Student: The target is formate dehydrogenase from Moraxella, possibly just one domain: MKKYQTYKLVKKSLINNFIQCIERLIQNNACNQIIADELLKWINDNEVELVGTIFDKVYGILQYKDLNVLNYPISYANHMDIVRSLENCIKFRANTETLAMILRDCLESLFFLETNFICANCKTSGLIVVKEKDLLYECRSCSFLQDLNGYKYTPSEVLTIPTISDLKQIGQLIK

The starting design is a 67-residue minibinder: SDDDEREFKRLIIRDFKRLLFRARGIMSPEEVLEILKNMVKDIGPDGFLTDDDRDELDRAIEEEERQ

Computed backbone of the complex, before any changes:
């Protein structure tokens, strides 16, 4: 099999529209809140064209479409990491799978609280806080999931994005 | 540049591990690996996986299967 074809093809016009959005954000030196707002606007404006594509089926981009950015720790995200993600979208614009990956990583950096804690499995830093019933840590490098005490956790339900209200349980964690 | 391509390939390999975990029950490890290979093909003259890259992916697959 030359290529896996279970996903709806992504229109070139959708990619061009996305890149124009990214270019405007870079040109305007947009802050994280504006970047998050504009990315969610792009997702909402293009929902019909995104459904069934690799953006939806592999990278879960549509999970963000109805979120209120004010409920998430957007201001805690590292701005330089976000800008690098936008620049990488421009750099790799010819590869749709890569764009979907970069967009997922950018949204993840914007909406999830990232800690400086070290992953118990792969020993890299970069655990994000996720929510099942309680808050958990997920490694951005290897997806190892651990409870707040560092023990391996096996999820039984879908993981969700913790709100600022949810995150108050952790207190004032510093990345 | 070659440094940019190598860093990007490293990010794609990292993403393979994440896809393998998140795709449990949806896609096989082989399907995830095929997506990764298609991403890497466009990186330039050394777009194919190195032996070290392959060893890392094989270890990740083996670890997932043990769980």
């Amino acid at each position: 099999m030359k290529k896996y074809q279970t996903y709806k093809l992504v229109k070139k016009s959708l990619i061009n529209n996305f890149i124009q959005c990214i270019e405007r954000l870079i040109q305007n030196n947009a802050c994280n809140q504006i970047i998050a707002d504009e990315l969610l606007k792009w997702i909402n404006d293009n929902e019909v064209e995104l459904v069934g594509t690799i953006f939806d089926k592999v990278y879960g981009i549509l999970q963000y479409k109805d979120l209120n950015v004010l409920n998430y720790p957007i201001s805690y995200a590292n701005h330089m990491d976000i800008v690098r993600s936008l620049e990488n979208c421009i750099k790799f614009r010819a590869n749709t799978e890569t764009l979907a990956m970069i967009l997922r990583d950018c949204l993840e950096s914007l909406f999830f609280l990232e800690t400086n804690f070290i992953c118990a499995n792969c020993k890299t830093s970069g655990l994000i806080v996720v929510k099942e019933k309680d808050l958990l840590y997920e490694c951005r490098s290897c997806s190892f999931l651990q409870d707040l005490n560092g023990y391996k956790y096996t999820p039984s339900e879908v993981l969700t994005i913790p709100t600022i209200s949810d995150l108050k349980q952790i207190g004032q964690l510093i990345k | 540049s070659d440094d940019d391509e190598r860093e990007f390939k490293r990010l794609i390999i990292r993403d393979f591990k994440r896809l393998l975990f998140r795709a449990r029950g949806i896609m096989s490890p082989e399907e995830v690996l095929e997506i990764l290979k298609n991403m890497v093909k466009d990186i330039g003259p050394d777009g194919f996986l190195t032996d070290d890259d392959r060893d890392e992916l094989d270890r990740a697959i083996e670890e997932e299967e043990r769980q």

How does it sit on the target?

Tutor: It has no reliably predicted placement. Every structure and outcome here is computed, with nothing measured in a lab.

Student: Which way does binding move with I26K, in the binder's loop?

Tutor: I26 has no dependable contacts to compare. Predicted binding improves, making this variant the incumbent, the best design so far and the base for the next swap. K26 holds no lasting contact with the target, so contacts don't explain the gain.

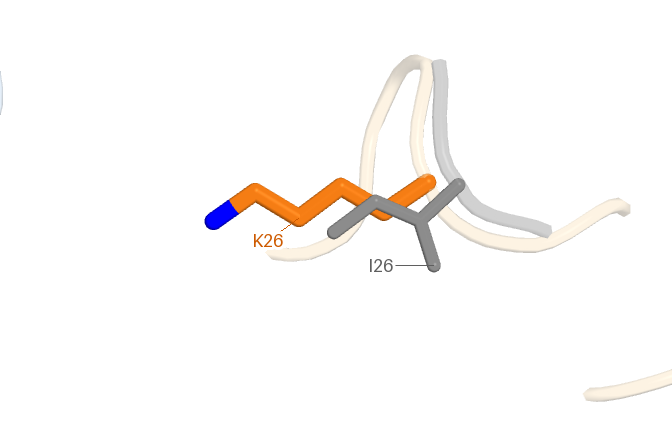
I26K, with no target residue near enough to draw; close-ups show old side chains in gray, new ones in orange and target residues in blue. The close-ups each come from a single predicted structure, whose polar contacts are dashed; the discussion ignores those that don't recur across predictions.

Student: What does L11R in helix 1 do?

Tutor: L11 only grazes target M101. Decline is the prediction, and a steep one. The binder loses its defined placement, which so faint a contact doesn't explain.

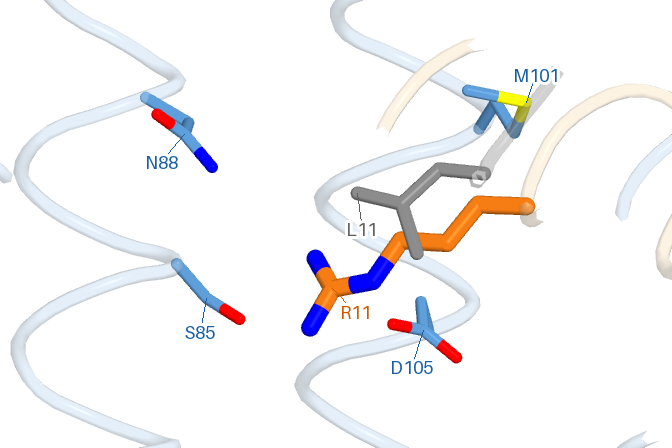
L11R beside target S85, N88, M101 and D105.

Student: What's the likely effect of R18Q, also in helix 1?

Tutor: R18 forms salt bridges with target E108 and E138 and rests on R140, despite the positive charges of R140 and R104. Likely a large loss in binding, with no settled pose. Neutral glutamine presumably cannot replace those bridges.

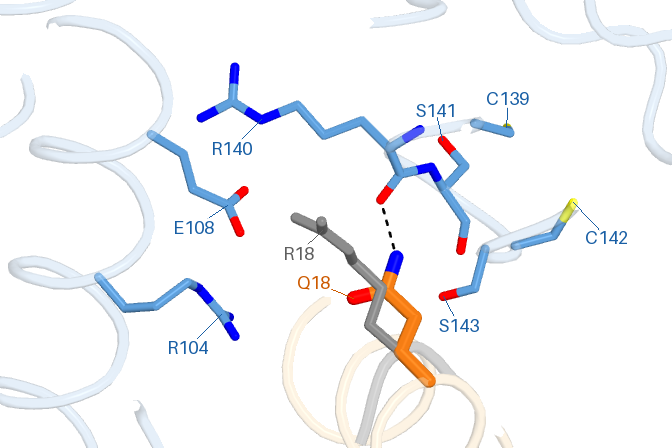
R18Q among target R104, E108 and R140.

Student: What is expected of F8Y, K17R and L19Q together?

Tutor: Along helix 1, F8 lies against target F92 and T98, K17 brushes S141 and S143, and L19 meets V58 and Y59. They are expected to diminish binding sharply, leaving the placement uncertain. Adding polar groups to two hydrophobic contacts may be costly, but no single swap can be blamed.

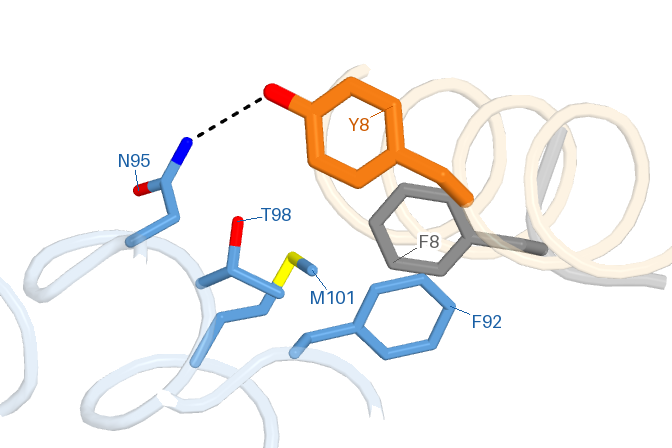
F8Y near target F92, N95, T98 and M101.

Student: Are F8L, L11R and D15N likely to make the binder stickier?

Tutor: F8 and L11 sit as before. D15, on the same helix, hydrogen-bonds to target Y59, touches Y59 and M101, and pairs with R104. Yes, likely stickier, and all three enter the incumbent. L8 keeps the F92 contact, R11 bridges to target D105, and N15 hydrogen-bonds to Y59 and R104 while retaining its packing. Binder R14 gives up D105 and leaves the like-charged R140. Since L11R failed alone, its effect appears to depend on its neighbours.

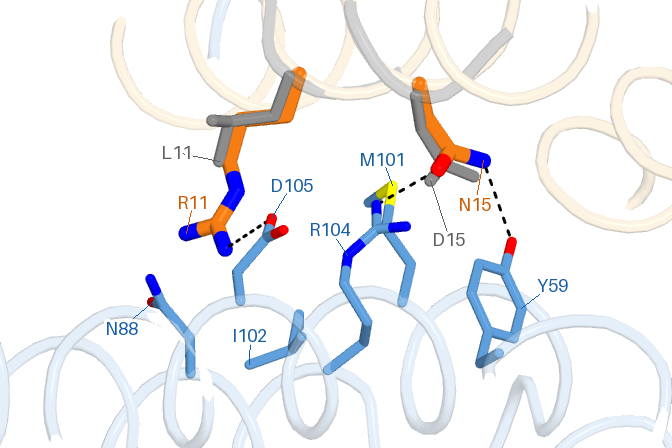
D15N and L11R with target Y59, M101, R104 and D105.

Student: In which direction does R18A take binding?

Tutor: R18 is the partner of target E108 and E138. Downward: predicted binding deteriorates badly, and no clear pose survives. Alanine, like glutamine, lacks the charge and reach this site seems to need.

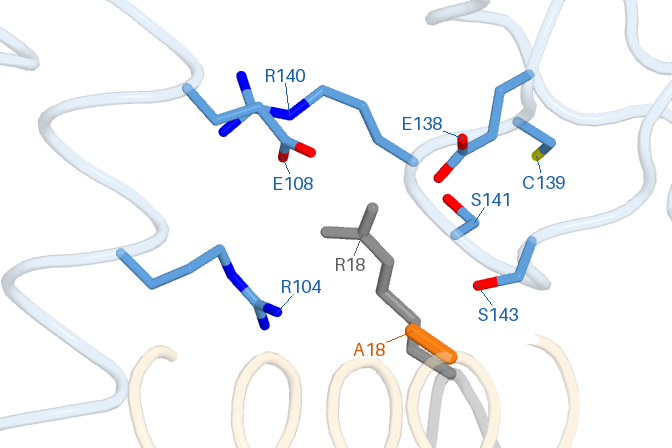
R18A with target R104, E108, E138 and R140.

Student: Give me a verdict on I35E, in helix 2.

Tutor: I35 leans on target V58. Decline, predicted to be severe, with no trustworthy placement. A carboxylate probably pays to shed water beside valine and gets little back.

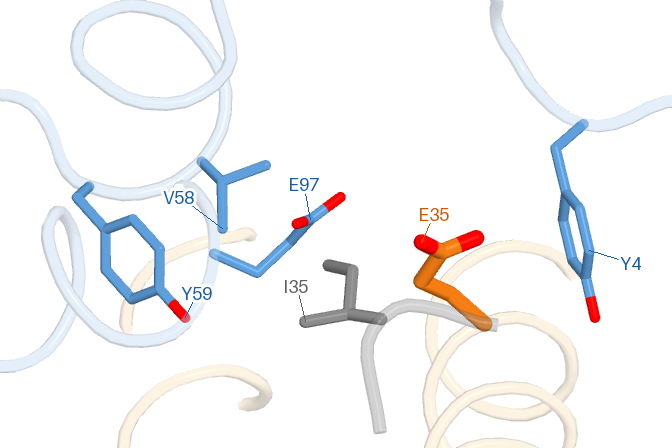
I35E, overlaid on the earlier pose, near target Y4, V58, Y59 and E97.

Student: What is M39Y likely to do?

Tutor: M39, in helix 2, lies against target E97 and M101, and its backbone hydrogen-bonds to N95. Likely a major loss in binding. The pose becomes unreliable, perhaps because a rigid ring cannot fit where a flexible chain did.

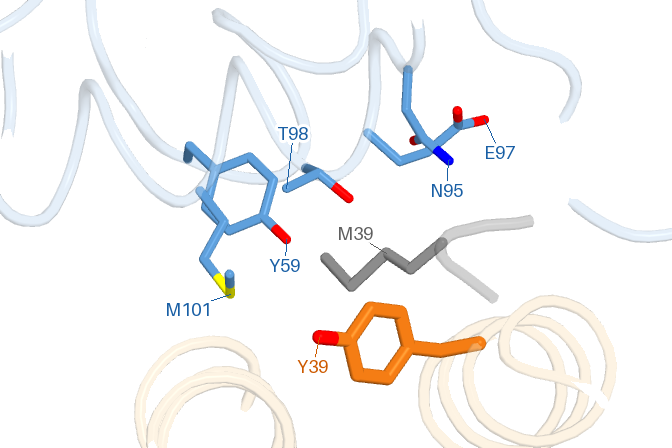
M39Y, overlaid on the earlier pose, near target N95, E97 and M101.

Student: Briefly, what is the expected effect of A23L?

Tutor: A23, in helix 1, just skims target S143 and L159. The swap is expected to enhance binding greatly, and joins the incumbent. L23 itself only grazes target V58, but binder E7, M27 and I43 gain contacts with target R84, Y7 and F92, respectively. The larger side chain may reseat the whole binder.

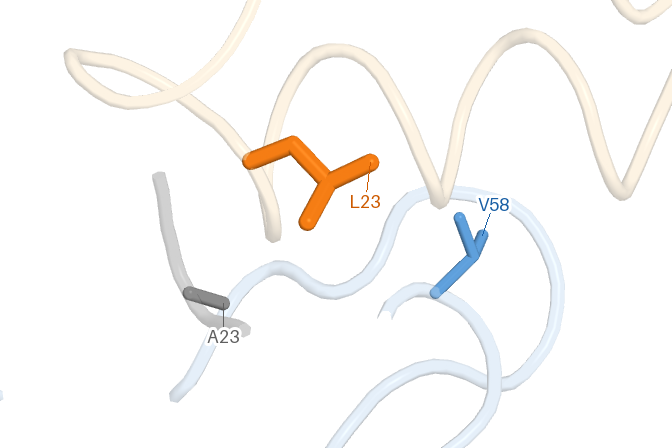
A23L beside target V58, with the old binder overlaid on the new pose.

Student: Would E7D, R11F and R22N make it stickier?

Tutor: In helix 1, E7 touches target R84 near the like-charged D81, R11 now bridges to D81 and D105, and R22 pairs with E138. No, likely far less sticky, with no definite placement. Removing the salt bridges of two arginines is a plausible cause, though the swaps aren't separated.

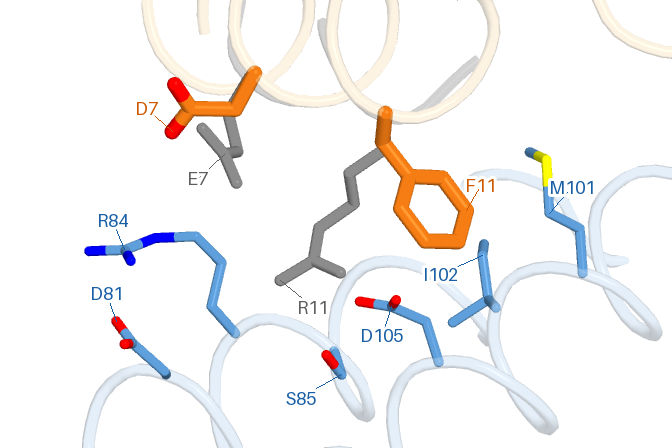
R11F and E7D with target D81, R84 and D105.

Student: Does reverting with N15D shift binding either way?

Tutor: N15 hydrogen-bonds to target Y59 and R104 and lies against Y59 and M101. No real shift is predicted, so the incumbent keeps N15. D15 forms a salt bridge with R104 but sits near negative D105, effects that may cancel, and contacts elsewhere come and go. This suggests D15N wasn't the main source of the earlier gain.

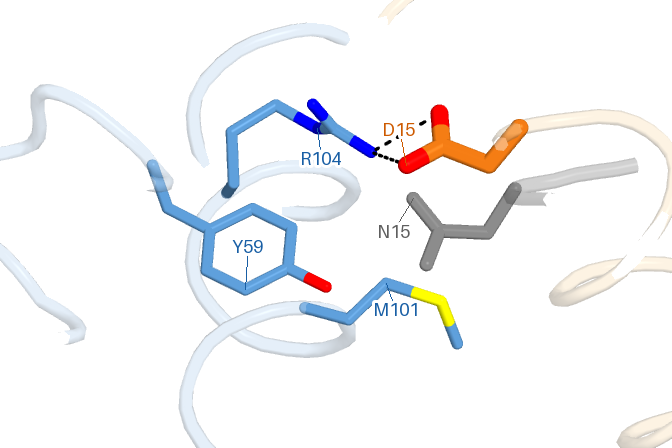
N15D beside target Y59, M101 and R104.

Student: How would you sum up L8V, N15I and I35Y?

Tutor: L8 rests on target F92, N15 bonds to Y59 and R104, and I35 now only brushes Y7, Y59 and E97. Decline, a large one by prediction, and the pose is unresolved. Isoleucine cannot make those side-chain hydrogen bonds, but the shorter valine or bulkier tyrosine could also be responsible.

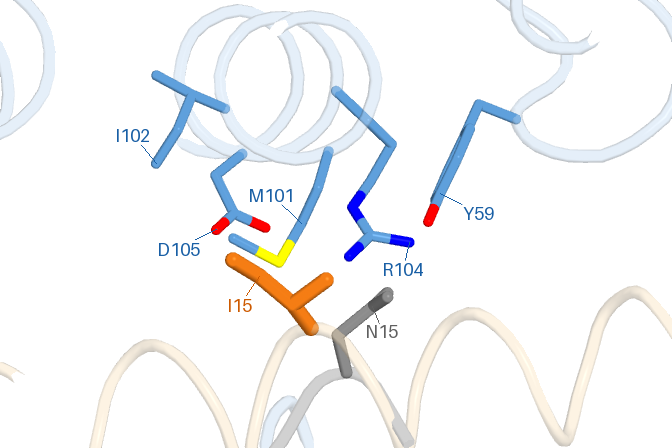
N15I, overlaid on the earlier pose, near target Y59, M101 and R104.

Student: What's the likely result of D42N, in helix 2?

Tutor: D42 scarcely reaches target F92 and N95. Likely no real change, and the incumbent stands. N42 settles against N95, while binder R18 loses contact with target C142 and the R140 backbone. These and other small shifts may offset each other.

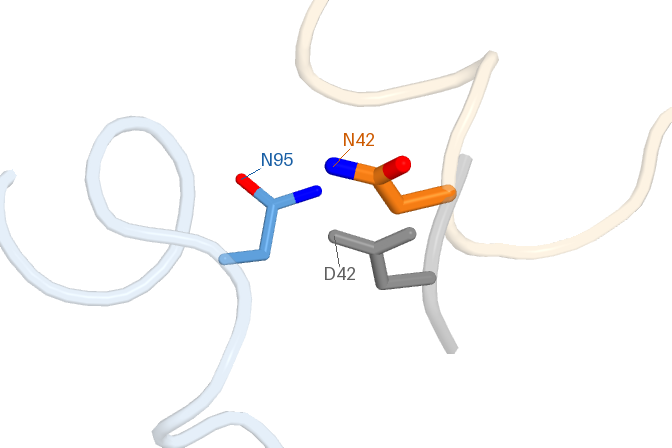
D42N beside target N95.

Student: What should I expect from M39Q?

Tutor: M39 still touches target E97 and M101, with its backbone bonded to N95. Expect enhanced binding; this variant becomes the incumbent. Q39 gives up M101 but keeps the other contacts and adds a hydrogen bond to the E97 backbone. Binder N38 and D42 gain hydrogen bonds to E97 and N95, respectively. A slender polar chain seems to suit this patch.

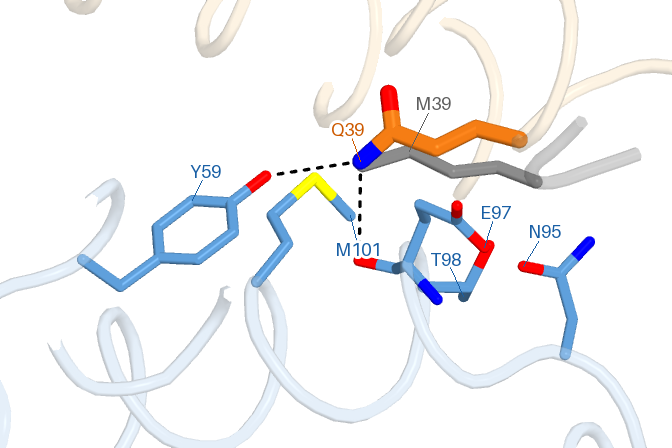
M39Q with target N95, E97, T98 and M101.

Student: Is the binder stickier with R24I?

Tutor: R24 sits in the loop without a persistent target contact. No, likely much less sticky. I24 has no such contact either, so the interface offers no explanation.

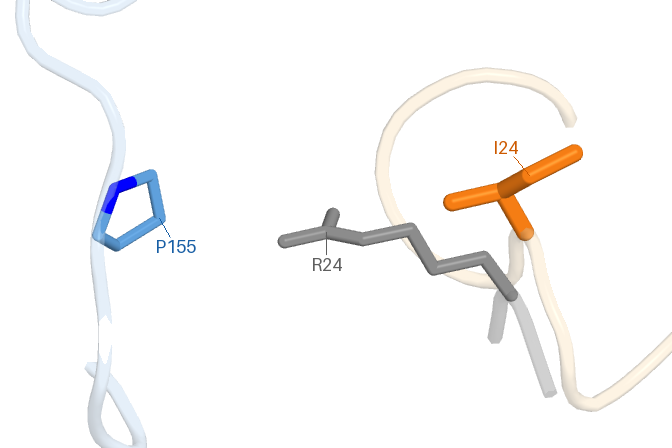
R24I near target P155.

Student: Which way does F21V send binding?

Tutor: F21, in helix 1, has no regular partner on the target. Upward: modelled binding improves, and the incumbent takes V21. It nestles against target S143, and binder R18 regains C142. The smaller side chain may let the helix sit closer.

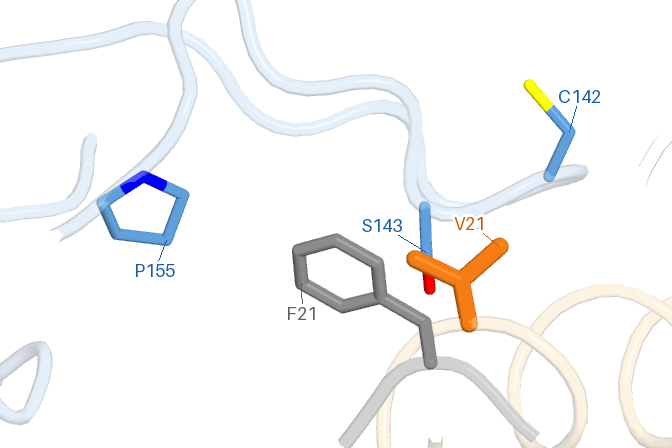
F21V with target C142, S143 and P155.

Student: What is the consequence of D42G?

Tutor: D42 now hydrogen-bonds to target N95. None to speak of is predicted, so D42 stays. G42 merely skims F92 and N95, while binder S1 and E5 pick up target K91 and F92, perhaps compensating for the lost bond.

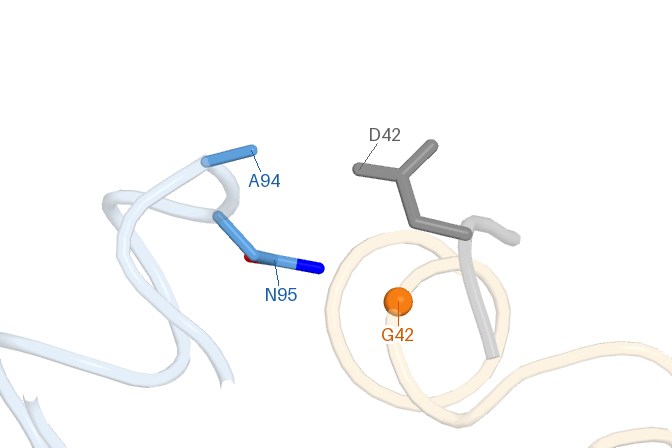
D42G beside target A94 and N95.

Student: What's the likely effect of S28T, N38R and D42G together?

Tutor: S28, in the loop, has no stable contact. In helix 2, N38 touches and hydrogen-bonds to target E97, and both its backbone and D42 bond to N95. Likely no real change, so none is kept. T28 stays unengaged, R38 keeps the backbone bond and forms a salt bridge with E97, and G42 loses its bond. This edge seems to tolerate several arrangements.

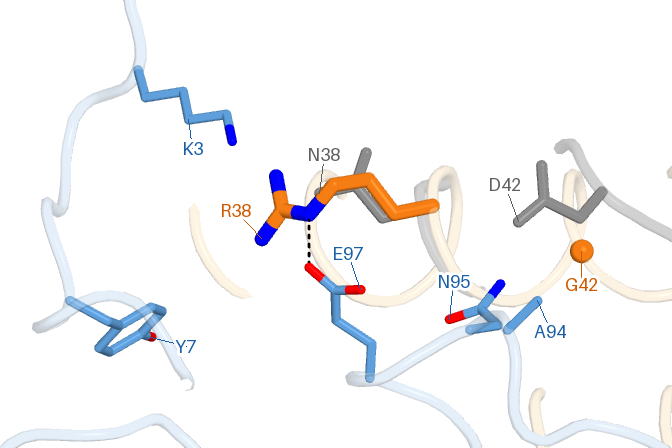
N38R and D42G with target Y7, N95 and E97.

Student: Which design is best overall?

Tutor: The incumbent carrying F8L, L11R, D15N, F21V, A23L, I26K and M39Q. It has a confidently modelled interface and is predicted to bind far better than the start: SDDDERELKRRIIRNFKRLLVRLRGKMSPEEVLEILKNQVKDIGPDGFLTDDDRDELDRAIEEEERQ

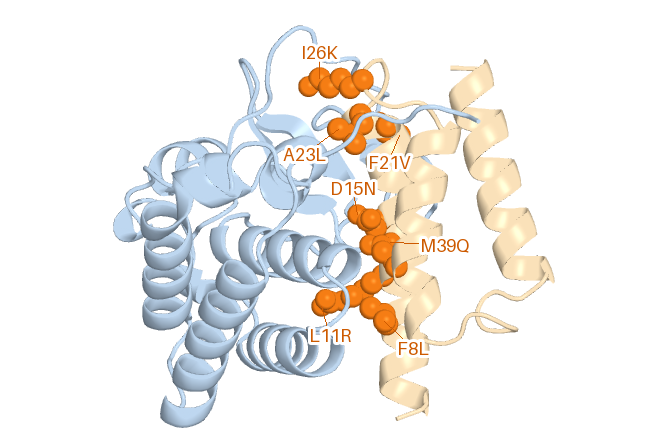
The final complex, with the target pale blue, the binder pale orange and side chains that differ from the start as orange spheres.

Student: So what does this target want from a binder?

Tutor: The predictions favor long, positive side chains facing its glutamates: binder R18 against target E108 and E138, supported by R22 at E138. R18 has the clearest evidence, since both single replacements lose the pose. R11 depends on context, and its salt bridges aren't among the final contacts.

They also favor aliphatic packing: binder L8 on target F92 and T98, I12 on M101, L19 on V58 and Y59, and L23 and I35 on V58. Position 21 does better with compact valine than with phenylalanine.

Polar groups are favored where they find partners. Binder position 15 takes asparagine or aspartate beside target R104, and Q39 bonds to target N95 and E97, with more freedom at binder positions 38 and 42.

The predictions argue against removing the charge at 18, placing an acid at 35 or putting tyrosine at 39. They also favor keeping the loop's R24 and K26 over isoleucine, although neither steadily touches the target.